Side-chain substitutions in a nanobody against endonuclease YncB

The target is YncB, a thermonuclease-family endonuclease from Rhodobacterales: MINARPSRKLARLALAVFGLTLASTAIGAPRKIEGSVNKVRDVDTIVAVGTPVGLNGVDGAELGTKVGQDTRRWMLYHLRDKIVACDLSGERTCDRWVGECYLDRVDIGAASIAAGYALDCPRYSGGRYKGLEAPSAKSRIKRAKYCN

The starting nanobody, numbered sequentially rather than by an antibody scheme, is: EVQLVESGGGVVQPGGSLRLSCAASGFTLSEYTMYWYRQAAGIERELIASIFSEGNTLYVDSVKGRFTISRDNSENTMYLQMNSLRAEDTGLYYCARLKGVLTGDGPSTLENMFYWGQGTLVTVSS

Every structure here, and every verdict on whether binding rises, falls or holds, is computed rather than measured.

The first mutant carries D105->W in the binder's CDR3 loop, where the aspartate has no lasting contact with the target. Is it predicted to strengthen or weaken binding?

Prediction: It weakens binding. No reliable bound structure emerges, so contacts cannot explain the loss.

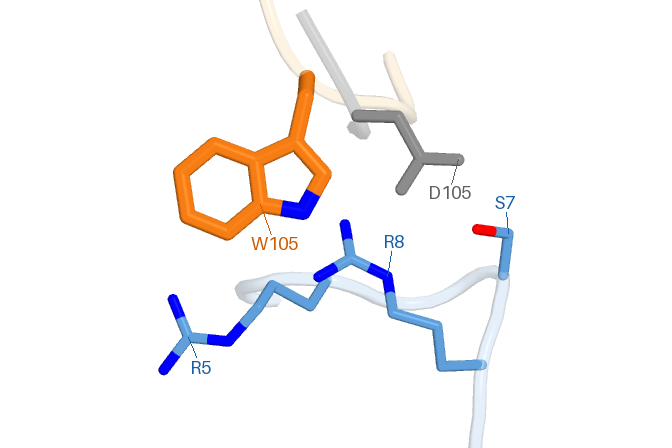
Binder D105->W overlaid on the earlier pose, with the old side chain gray, the new one orange and target R5, S7 and R8 blue. These views use one predicted model apiece and draw its polar contacts as dashes; some don't hold up in repeat predictions, and the text doesn't count them.

Binder T109, also in CDR3, only grazes target G131 and L132. Does the T109->L mutant retain less affinity than the starting design?

Prediction: Yes, it retains less. Its placement is uncertain, though a greasier side chain may be ill suited to this fringe of the interface.

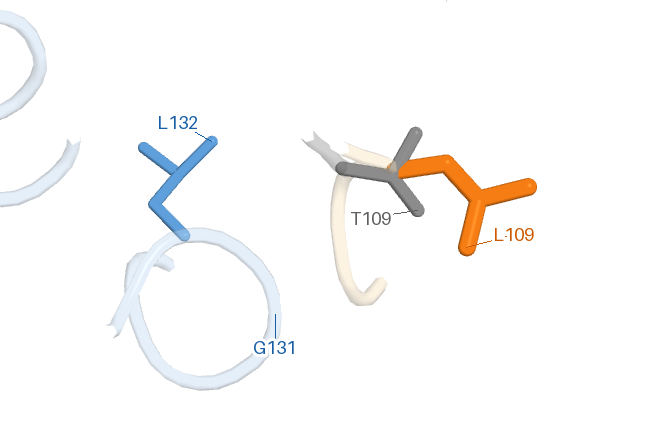
Binder T109->L overlaid on the earlier pose, near target G131 and L132.

Next door, binder L110 rests against target A114. How does L110->R affect the thermodynamic favourability of binding?

Prediction: It goes up, and this becomes the best design so far. Arginine keeps the contact with target A114, adds L132 and A134, and forms a backbone-to-backbone hydrogen bond with G131, while binder S108 loses its packing against target L132. No salt bridge appears, so the benefit probably owes more to arginine's reach than to its charge.

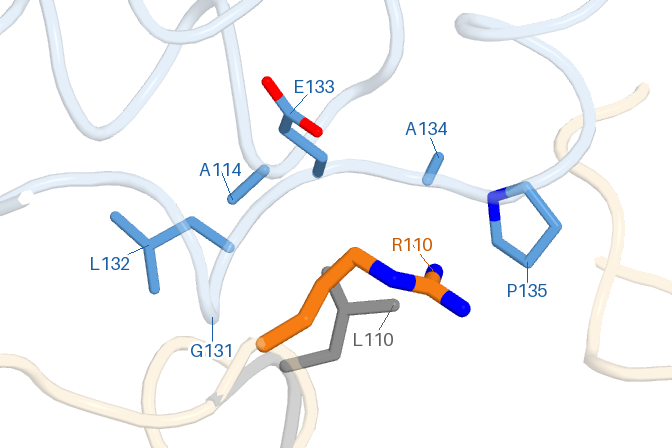
Binder L110->R with target A114 and G131 through P135.

With R110 in place, binder S108 merely brushes target G131 and L132. How would S108->L change the interaction?

Prediction: It likely wouldn't change it, and serine stays. Leucine does settle against target L132, but binder R110 and M113 already touch that residue, so further cover may add little.

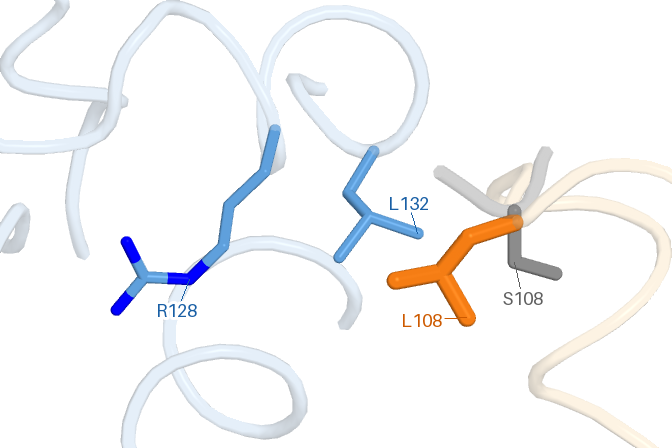
Binder S108->L with target R128 and L132.

In CDR2, binder F52 lies against W74, Y77 and H78 on a target helix. Does F52->P strengthen the binder's hold?

Prediction: No, binding gets far weaker, and the complex cannot be modelled with confidence. Proline removes a ring that meets three aromatic side chains, a likely cause, and it may also distort the backbone.

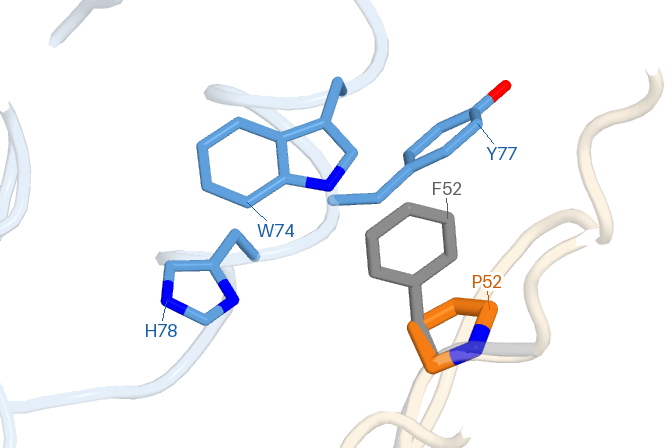
Binder F52->P overlaid on the earlier pose, facing target W74, Y77 and H78.

F52->W gives the binder a larger ring at the position facing target W74, Y77 and H78. Is this predicted to strengthen or weaken binding?

Prediction: It weakens binding greatly, leaving no trustworthy pose. Aromatic character alone seems insufficient, perhaps because the space fits phenylalanine closely.

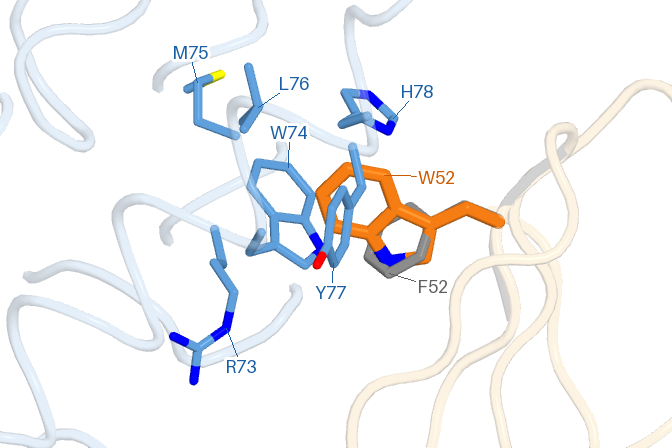
Binder F52->W overlaid on the earlier pose, beside target R73 through H78.

Back in CDR3, binder F114 presses on A114 in a target helix. Does the F114->M mutant retain less affinity than the best design so far?

Prediction: Yes, far less. How it would sit is unresolved, but a flexible chain may be a poor replacement for a flat, rigid ring over the small alanine.

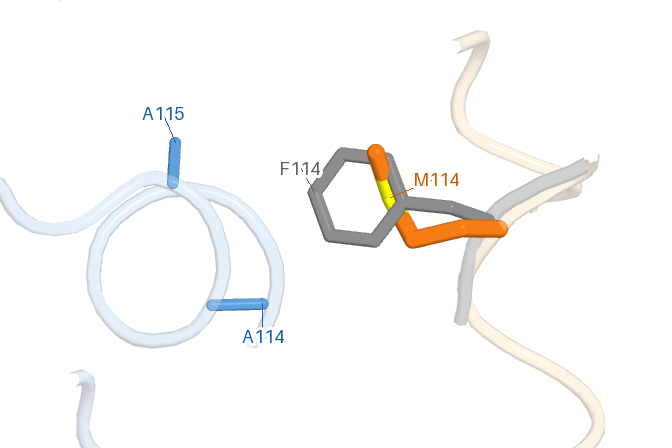
Binder F114->M overlaid on the earlier pose, near target A114 and A115.

The neighbouring binder residue, M113, touches target A110, A114 and L132. What does M113->L do to the favourability of binding?

Prediction: It goes down. Leucine still meets target A110 and L132 but loses A114. Methionine's longer, unbranched chain probably spans this hydrophobic patch more easily.

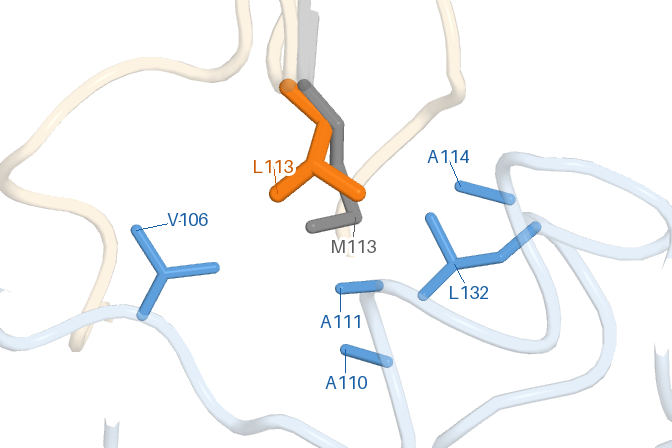
Binder M113->L with target V106, A110, A111, A114 and L132.

Consider again the ring of binder F114, lying on target A114. How would F114->W change the interaction?

Prediction: It would weaken it sharply. No convincing arrangement of the two proteins is found, and tryptophan's fused rings may be too wide for the site.

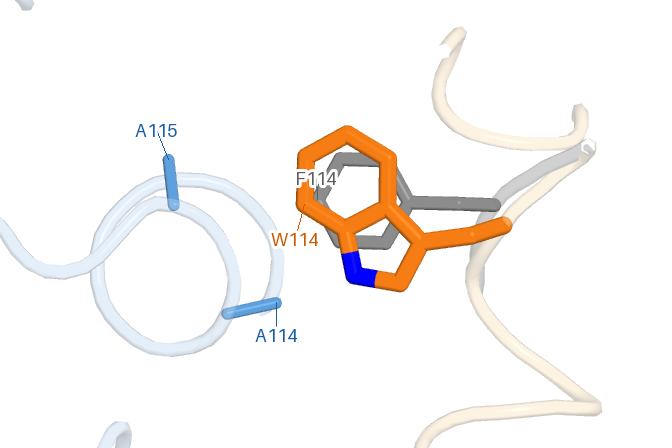
Binder F114->W overlaid on the earlier pose, near target A114 and A115.

In CDR1, binder T33 makes a hydrogen bond to target H78. Does T33->Q tighten the binder's grip?

Prediction: No, binding gets much weaker, with no dependable model of the complex. Glutamine can form hydrogen bonds too, but its extra length probably puts the polar group out of register with the histidine.

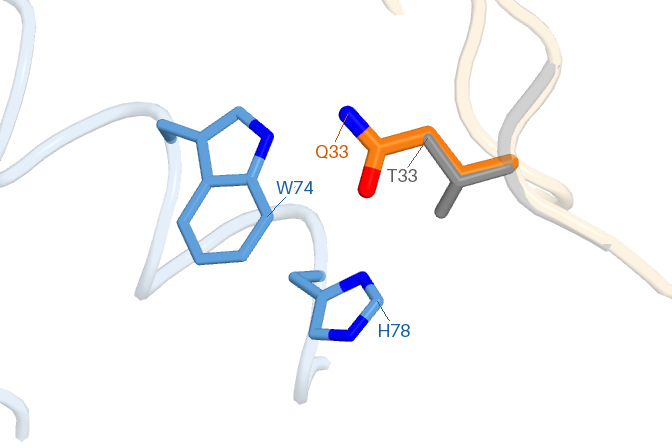
Binder T33->Q overlaid on the earlier pose, beside target W74 and H78.

Binder S50, in CDR2, makes only glancing contact with target Y117. Is the S50->M mutant predicted to bind more strongly or more weakly?

Prediction: Far more weakly, and its position on the target is in doubt. A light contact need not mean spare room, and methionine may crowd a spot that accommodates serine.

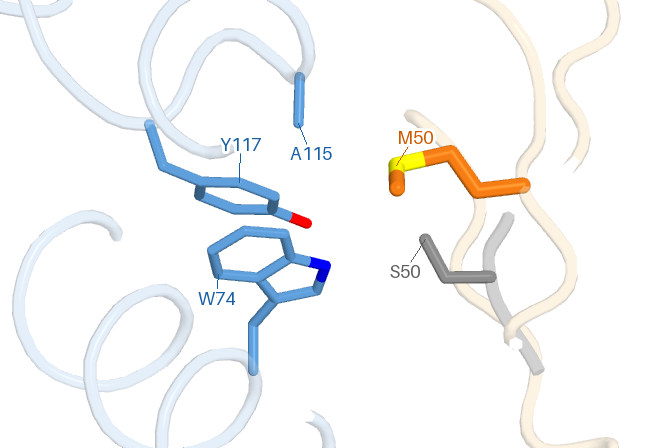
Binder S50->M with target W74, A115 and Y117.

F114->Y adds a hydroxyl to the binder ring that rests on target A114. How is the favourability of binding affected?

Prediction: It goes up, and Y114 joins R110 in the best design so far. Tyrosine keeps the contact with target A114. Elsewhere, binder L47 takes over from binder Y35 against target A115, and binder L98 gains contact with target V106. Given the methionine and tryptophan results, a single six-membered ring seems to fit best. The hydroxyl has no evident partner on the target, so the gain may come from the repacking.

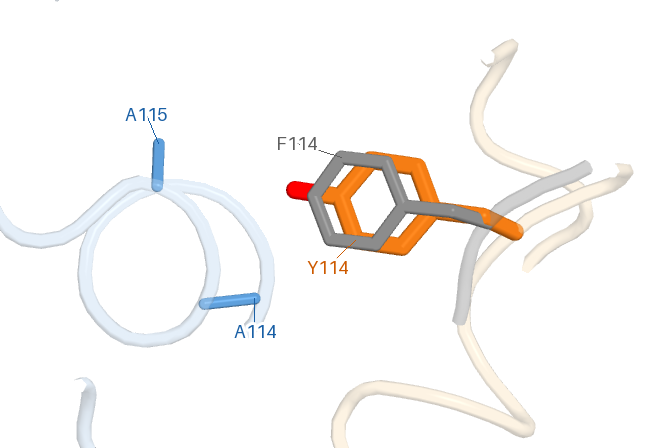
Binder F114->Y with target A114 and A115.

On this new background, F52->I puts a branched aliphatic chain where the binder's phenylalanine meets target W74, Y77 and H78. Does this mutant retain less affinity than the best design so far?

Prediction: Yes, much less, and no binding mode is clear. Isoleucine is hydrophobic, but it presumably cannot supply the flat face these target rings prefer.

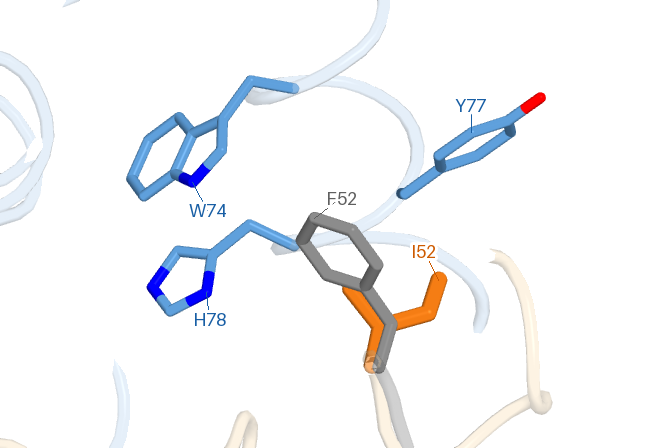
Binder F52->I overlaid on the earlier pose, facing target W74, Y77 and H78.

Binder F52 still sits among target W74, Y77 and H78. How would F52->W change the interaction now that the binder carries Y114?

Prediction: It would again weaken it severely, with no credible pose. The substitution in CDR3 apparently does nothing to make room for a larger ring in CDR2.

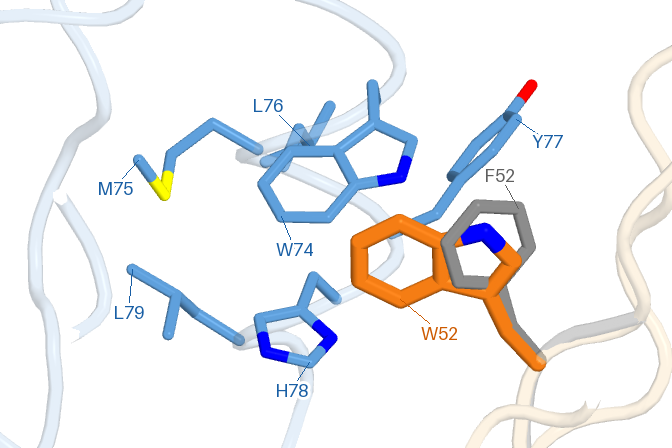
Binder F52->W overlaid on the earlier pose, beside target W74 through L79.

Binder E54, in CDR2, lies against R80 in a target loop, and in the starting design the two also form a salt bridge. Does E54->Y strengthen the binder's hold?

Prediction: No, binding gets far weaker, and the mutant cannot be placed reliably. Tyrosine can stack on arginine, but the result suggests that glutamate's negative charge or slimmer shape matters more here.

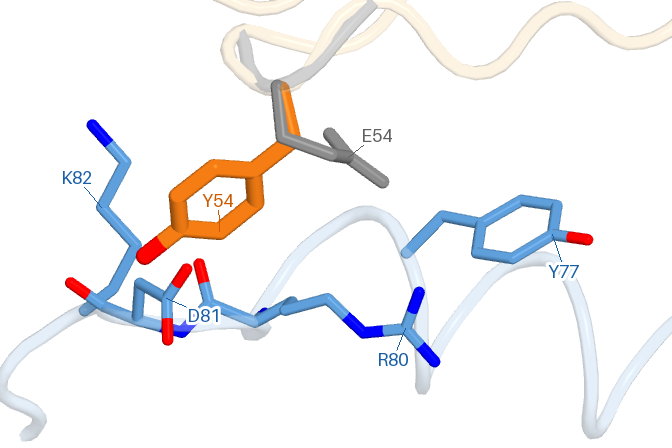
Binder E54->Y overlaid on the earlier pose, near target Y77, R80, D81 and K82.

Binder G100, in CDR3, just skims R105 and V106 in a target loop. Is G100->P predicted to strengthen or weaken binding?

Prediction: It strengthens binding greatly, and the substitution is kept. Proline's ring packs against target R105. Exchanging the most flexible residue for the most constrained may also hold CDR3 near its bound shape, reducing the cost of ordering the loop.

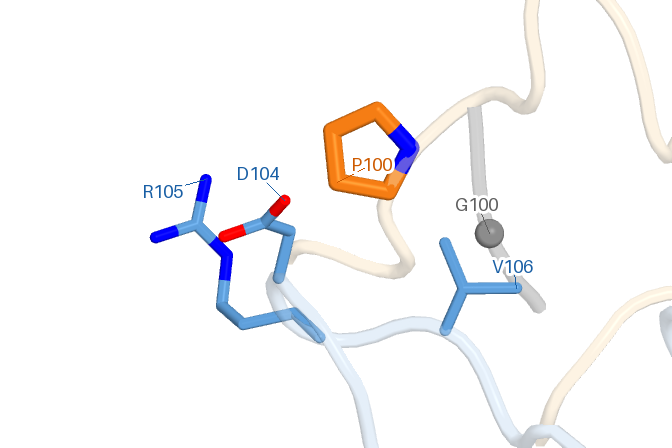
Binder G100->P with target D104, R105 and V106.

The best design overall combines L110->R, F114->Y and G100->P, and is predicted to bind far better than the starting design: EVQLVESGGGVVQPGGSLRLSCAASGFTLSEYTMYWYRQAAGIERELIASIFSEGNTLYVDSVKGRFTISRDNSENTMYLQMNSLRAEDTGLYYCARLKPVLTGDGPSTRENMYYWGQGTLVTVSS

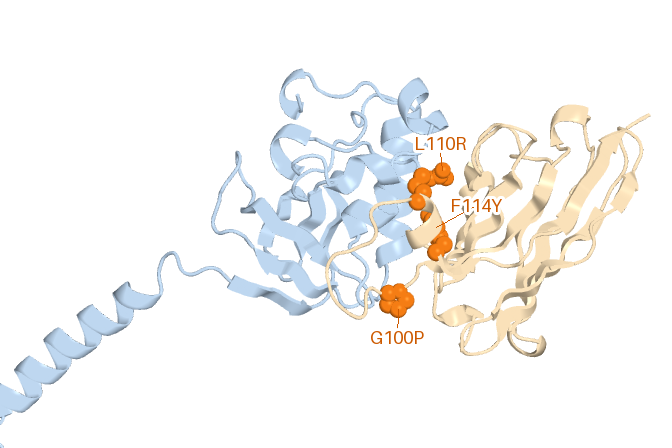
The whole final complex, with the target pale blue, the binder pale orange and the side chains that differ from the start as orange spheres.

So what does this target want from a binder? In the final complex, which is modelled with confidence, one main contact area is the target helix bearing W74, Y77 and H78 and the loop after it. There the predictions favor phenylalanine at binder position 52, a short hydrogen-bonding threonine at 33 for target H78, and glutamate at 54 beside target R80, with a small serine nearby at binder position 50. Binder N56 and L58 also pack on this helix, and binder E31 and S53 hydrogen-bond to target K82, though no mutant tests them.

The other main area centres on target A110, A114 and L132. Here the predictions favor a far-reaching arginine at binder position 110, an unbranched methionine at 113 and a single aromatic ring at 114, preferably tyrosine. They also favor proline at binder position 100 against target R105, whose backbone hydrogen-bonds to that of binder V101.

The predictions argue against proline, isoleucine or tryptophan at binder position 52, leucine at 113, and methionine or tryptophan at 114. They also disfavor the larger side chains tried at 33, 50, 54, 105 and 109, while leucine at 108 brings no gain. What they reward is keeping the close-fitting side chains while adding reach or rigidity at selected places in CDR3.